Substitutions in a nanobody designed against filamentous hemagglutinin

The target is filamentous hemagglutinin from Gammaproteobacteria: MQRLDAGDEFNKVQSKNYPNNEVYIQRPDGNGYYRVDSYNPIKGEIVSRKLTQLSEVSEATAKSYISEAITKYPSGATIAKVPSSGSLGGQKLQGTVILEVPPQNGVIPKAILDSANKAGVLIRDTNGKVY

The starting nanobody, numbered sequentially along its chain: EVKLVESGGGLVQPGGSLRLSCAASGFTVYDYPTGWYRQTPGKQRDLVADIYRNDLTIYGDSVKGRFTISRDNTKNTVYLQMNSLKPEDTAVYYCARKDFYDDGDRYYWGQGTQVTVSS

A model of the two together, with the target as the first chain:
């Protein structure tokens, strides 16, 4: 049994709350895939999961998590027809992009909240709190 | 083939302005973060500015308020407007496309353009 690092374990535990996990998305240039951590097409949840405290990283780092999510999961992206996609293969990605984090120890800076809002990214912790 | 070609560098006096251009081919600058990094001898390349979907931008702390990144999707080109230049802005400026991978970010780099801020 291989040991998982803390981020992989966080992802594994939280993925149990979603009907689809590790969903592959075609890249815009056709050269490979992006991987969605978790996906619920019924609730419209596209989950990018980060084991982080947003008040404890630089503004640039926190913004980069938001920017990564909107780059990888644009509206209408095609779910790859690979075995792990099951019946989702070929469908269009739909929903709200969620940056899922652990419960936050401190106040998330306004600049980060504003960036998430501009990007259309919802910041939500593992207890369901929306920031 | 991904290709990034910088232009617009040069010598400028402190307080002056320059505008850098990065012409991209082999990909669409809207689909991938495309931005600017700079390097002085003996140091790592530092983020200057990057631009993402929905025009979300990220700036290095030392250039906030003085530099502006922009994108022209019809020309597939990214620009850096550099105002109020200081001697510490002297560096080689690289255009880069950033890719996201499970094992870390990867970059495609241009060849760089020299910016020198000196009396």

Nothing here is measured in a binding experiment; every structure and outcome is a computed prediction.

What does Y32S do in the binder's CDR1?

Result: Predicted binding is essentially unchanged, and the starting design remains the current lead. Tyrosine rests against target P28 and D29 and hydrogen bonds to D29, while serine makes no lasting contact. Those interactions may be dispensable, or offset by new ones, including a salt bridge from binder D99 to target R27.

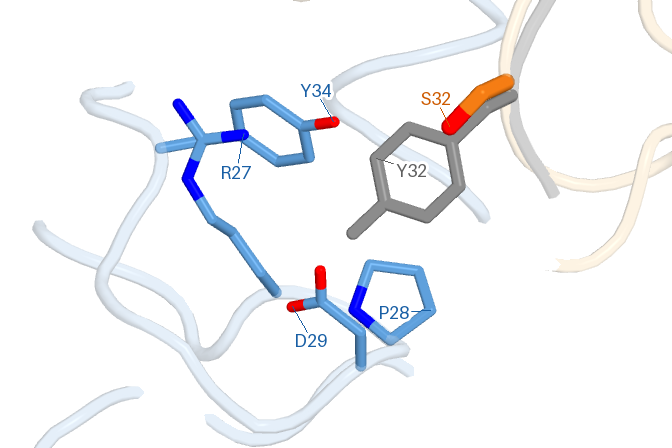
Y32S, with the old side chain in gray, the new one in orange, and target R27, P28, D29 and Y34 in blue. Throughout, dashed lines are the polar contacts of just the one model drawn; the text counts only contacts that most of the models share.

How does R53T, in CDR2, compare?

Result: The mutant ranks far worse. Arginine hydrogen bonds to the backbone of target I70 and lies against I70 and P74, whereas threonine only grazes I70. It is probably too short to reach this end of the target helix.

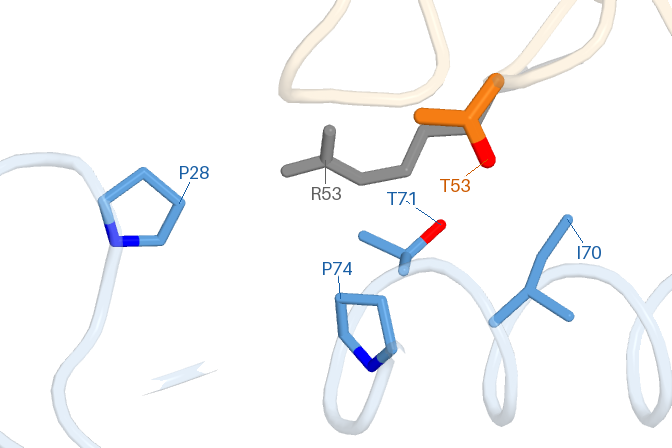
R53T beside target P28, I70, T71 and P74.

What about D31T in CDR1 together with F100Q and D102E in CDR3?

Result: Predicted binding is greatly reduced. In the current lead, D31 touches target P28, F100 sits against target E68, T71 and K72, and D102 forms a salt bridge with target R35. The mutant cannot be placed reliably on the target, and the three effects cannot be separated here.

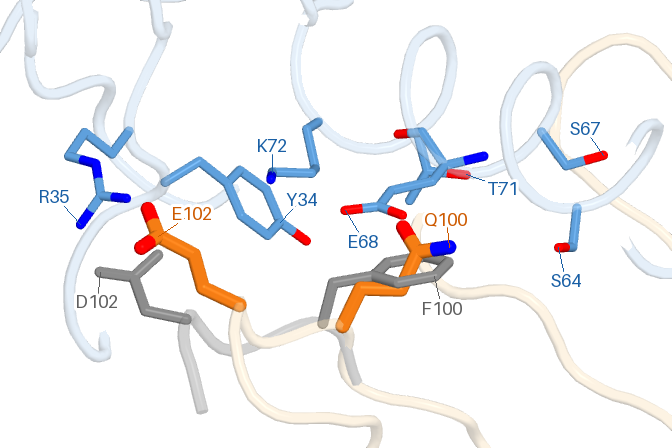
F100Q and D102E overlaid on the earlier pose, with target Y34, R35, E68, T71 and K72.

What happens with F100Q alone?

Result: This mutant is also far inferior by the score. One substitution is enough to leave the binding mode uncertain. Polar, flexible glutamine is presumably a poor replacement for a flat ring lying across target T71 and the carbon stems of E68 and K72.

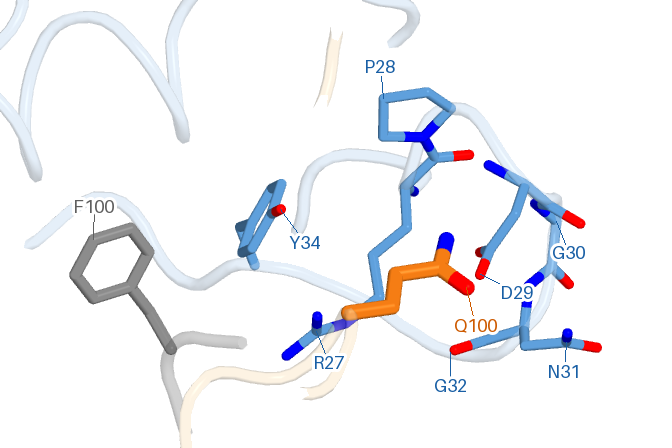
F100Q overlaid on the earlier pose, with target R27, P28, D29 and Y34.

How does the binder respond to R53K in CDR2 with F100M and D102N in CDR3?

Result: It ranks far worse, and no dependable complex emerges. Lysine keeps the charge but lacks the arginine head group suited to bonding with target I70's backbone. Methionine is hydrophobic but has no ring, and asparagine removes the charge that pairs with target R35. Any of these could contribute.

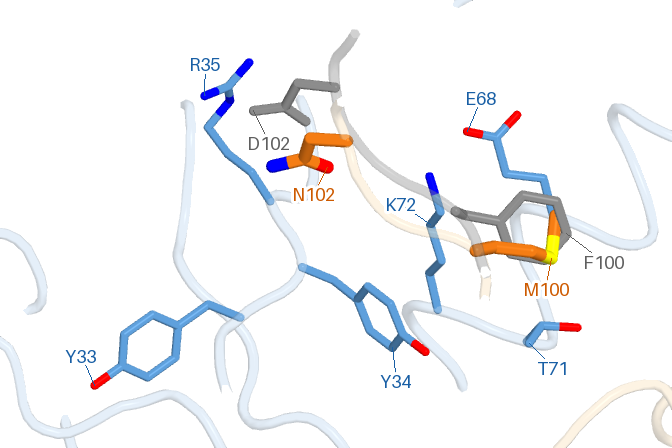
F100M and D102N near target Y34, R35, E68, T71 and K72.

What is the effect of Y52L in CDR2?

Result: The modelled interface improves, and this mutant becomes the current lead. Leucine contacts target S67 just as tyrosine does. Elsewhere, a few contacts lapse, but binder D99 gains a salt bridge with target R27, plus a hydrogen bond and packing with target Y34. A smaller residue against the helix may let the loops settle more favorably.

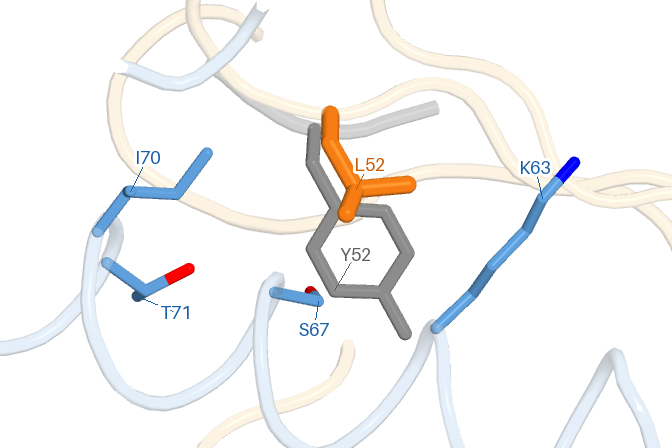
Y52L facing target K63, S67, I70 and T71.

With L52 in place, what does Y101G do in CDR3?

Result: Predicted binding is sharply reduced. Tyrosine lies against target R27, and glycine has no side chain to take its place. The backbone hydrogen bond from binder F100 to R27 also goes, as do the contacts of binder D99 with target Y34. Added loop flexibility could play a part.

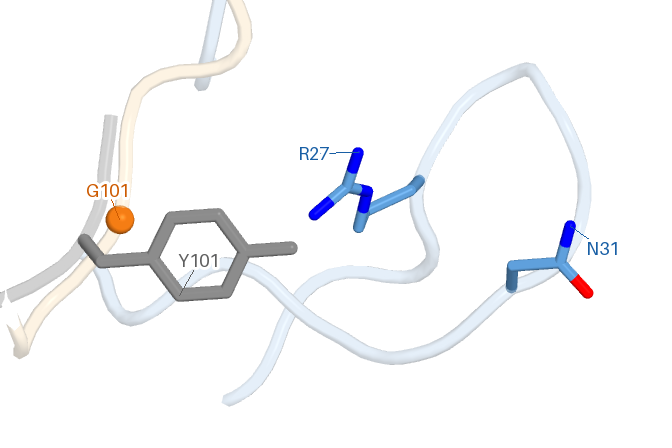
Y101G with target R27 and N31.

And Y101T at the same position?

Result: The mutant ranks far worse than the current lead. Threonine keeps no stable hold on the target, and binder D99 again loses target Y34. Since threonine is much less flexible than glycine, the likelier shared cause is the missing ring, a good partner for the flat, charged end of target R27.

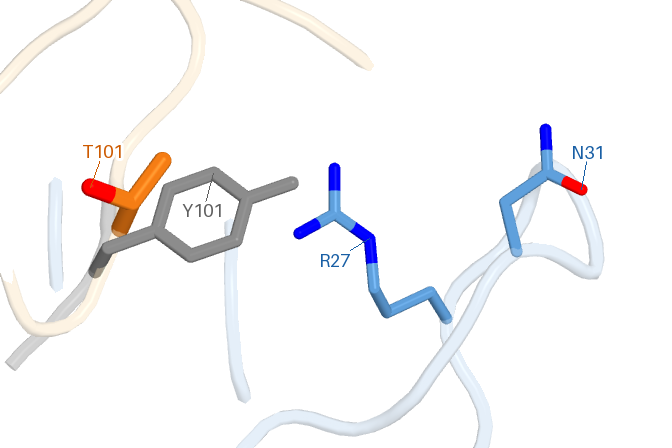
Y101T with target R27 and N31.

How does the nearby CDR3 substitution D99Y fare?

Result: By the score it is far inferior. Aspartate pairs with target R27 and hydrogen bonds to target Y34, despite lying near the target's acidic D29. With tyrosine, the binder has no well-defined placement, suggesting that this spot needs a small, negatively charged side chain.

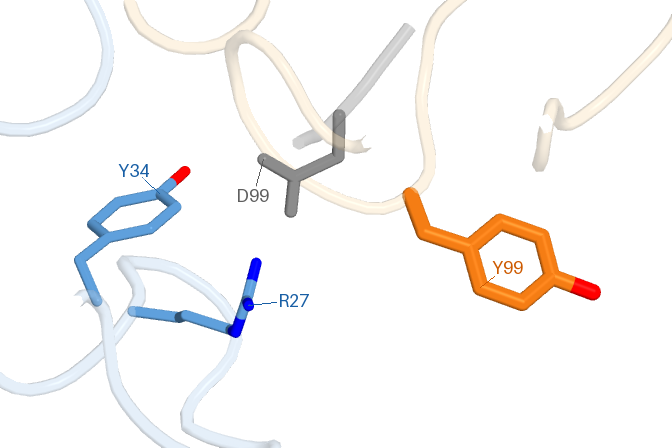
D99Y overlaid on the earlier pose, with target R27 and Y34.

What comes of combining Y30D in CDR1 with L52F and N54F in CDR2?

Result: Predicted binding is improved, and all three substitutions pass into the current lead. F52 touches target I70 as well as S67. Where N54 hydrogen bonds to the backbone of target A119, F54 nestles against I70 and A119 and bonds through its own backbone to target K118. Position 30 has no persistent contact before or after. Greater hydrophobic coverage of I70 is a plausible explanation, although no substitution is tested alone.

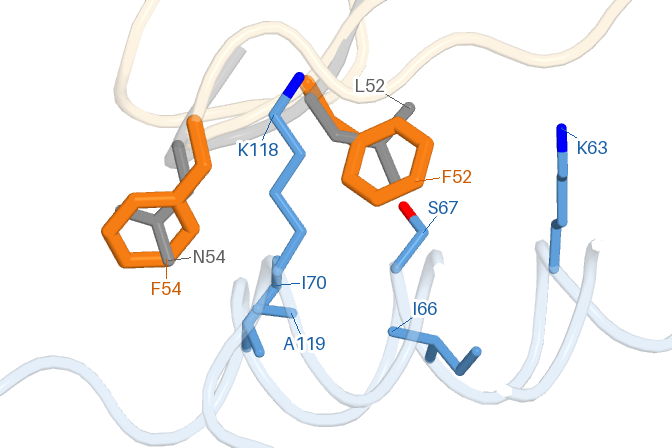
L52F and N54F among target I66, S67, I70, K118 and A119.

What if position 52 changes again, through F52T?

Result: This mutant is superior by the score and takes over as the current lead. Threonine keeps the packing with target S67 and I70 and adds a hydrogen bond to S67. Binder R53 also regains its packing against I70. A compact residue with both a methyl and a hydroxyl seems well matched to this partly polar helix surface.

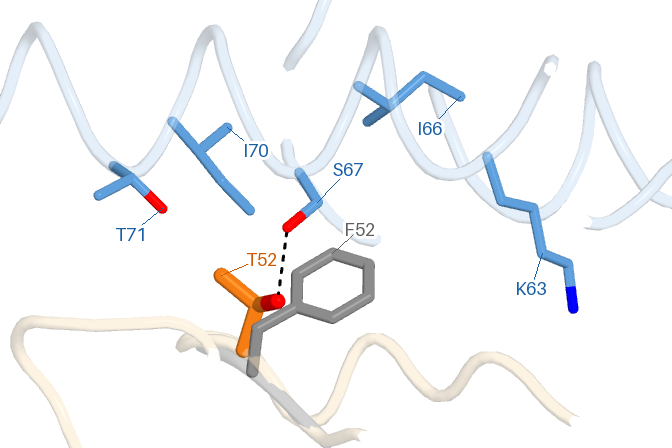
F52T facing target K63, I66, S67, I70 and T71.

Building on T52, what do Y59D in CDR2 and R97H and F100I in CDR3 do?

Result: The modelled interface deteriorates badly. Binder position 59 only brushes target A60 either way, and H97 loses arginine's marginal contact with target D29. Isoleucine at 100 keeps target T71 and K72 but misses E68, and its backbone hydrogen bond shifts from target R27 to Y34. Binder T52 also loses its hydrogen bond to target S67. This fits a need for phenylalanine at 100, though the other substitutions may share responsibility.

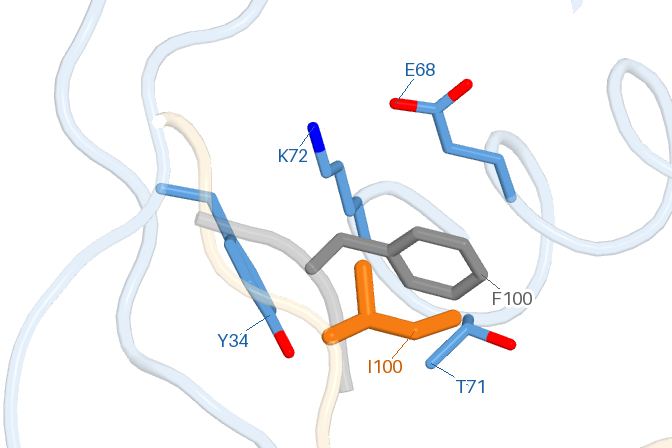
F100I beside target Y34, E68, T71 and K72.

Where does F100K rank on its own?

Result: It ranks far worse. Lysine might in principle pair with target E68, but the prediction settles on no convincing arrangement. Losing the ring probably costs packing, and a positive charge beside target K72 may add repulsion.

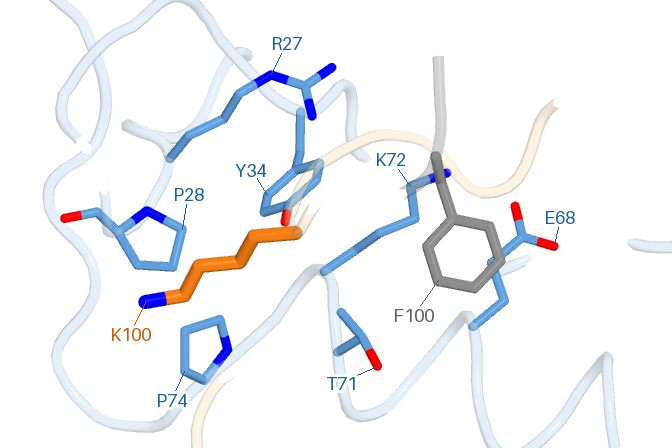
F100K overlaid on the earlier pose, with target R27, Y34, E68, T71 and K72.

What follows from one substitution in each CDR, namely P33S, I58Y and Y101E?

Result: Predicted binding is much reduced. In the current lead, P33 meets target T71, I58 fits against target A60, K63 and S64, and Y101 covers target R27. The mutant's position is too uncertain to read new contacts. Losing Y101 is costly in the single mutants and may be enough here, so the other two substitutions cannot be judged.

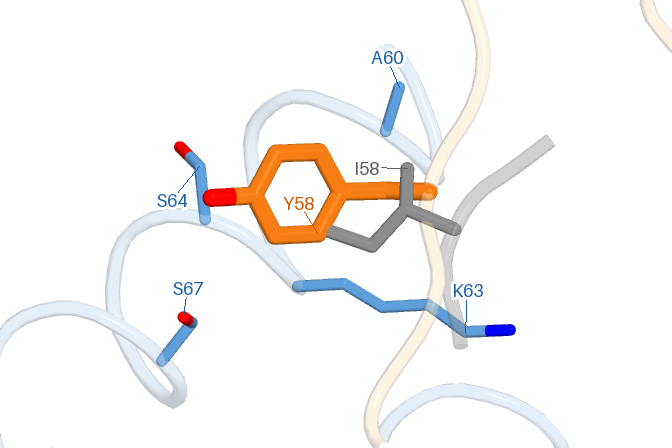
I58Y next to target A60, K63, S64 and S67.

How does Y32I in CDR1 perform alongside R53L and F54W in CDR2?

Result: The mutant is far inferior by the score. I32 gives up target P28 for glancing contacts. L53 still touches target I70, but its side chain cannot hydrogen bond to that backbone. W54 keeps target A119 and loses I70, while binder T52 loses both I70 and its hydrogen bond to target S67. Together, the substitutions appear to loosen CDR2's hold on the helix.

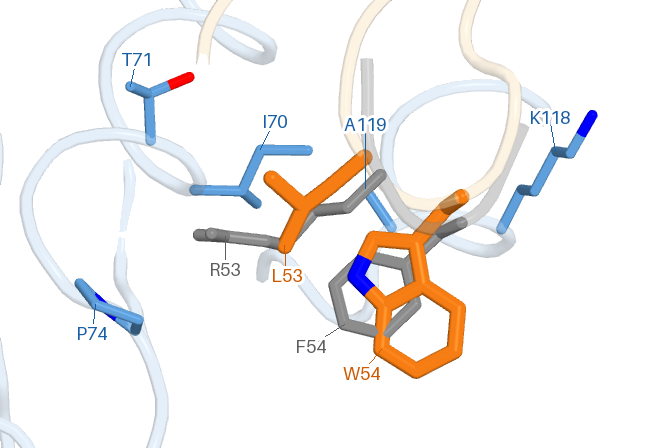
R53L and F54W near target I70, T71, P74, K118 and A119.

The best design of the series carries Y30D, Y52T and N54F and ranks far better than the start, with a confidently predicted interface: EVKLVESGGGLVQPGGSLRLSCAASGFTVDDYPTGWYRQTPGKQRDLVADITRFDLTIYGDSVKGRFTISRDNTKNTVYLQMNSLKPEDTAVYYCARKDFYDDGDRYYWGQGTQVTVSS

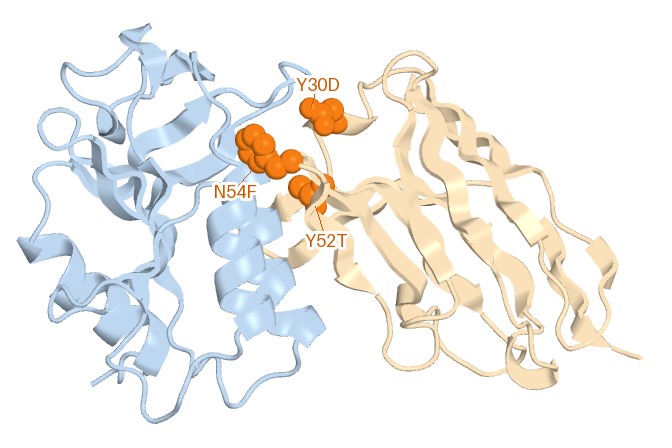
The whole final complex, with the target in pale blue, the binder in pale orange and the side chains that differ from the start as orange spheres.

The predictions favor a binder that grips the target helix around S67 and I70 with CDR2. Position 52 does best with a small hydrogen-bonding threonine, and position 53 with an arginine that reaches the backbone of target I70. Phenylalanine at 54 covers target I70 and A119, although its benefit is seen only in combination. Binder L56 and I58 extend the hydrophobic contact along the helix, and framework K64 pairs with target E59.

In CDR3, the predictions favor aspartate at 99 for target R27 and Y34, phenylalanine at 100 for target E68, T71 and K72, and tyrosine at 101 for target R27. Binder D102 pairs with target R35, but is never changed alone. CDR1 tolerates serine at 32, at least in the starting design. The changes to avoid, as modelled, are shortening binder R53, swapping the acid at 99 for a bulky neutral residue, and removing either aromatic ring at 100 or 101.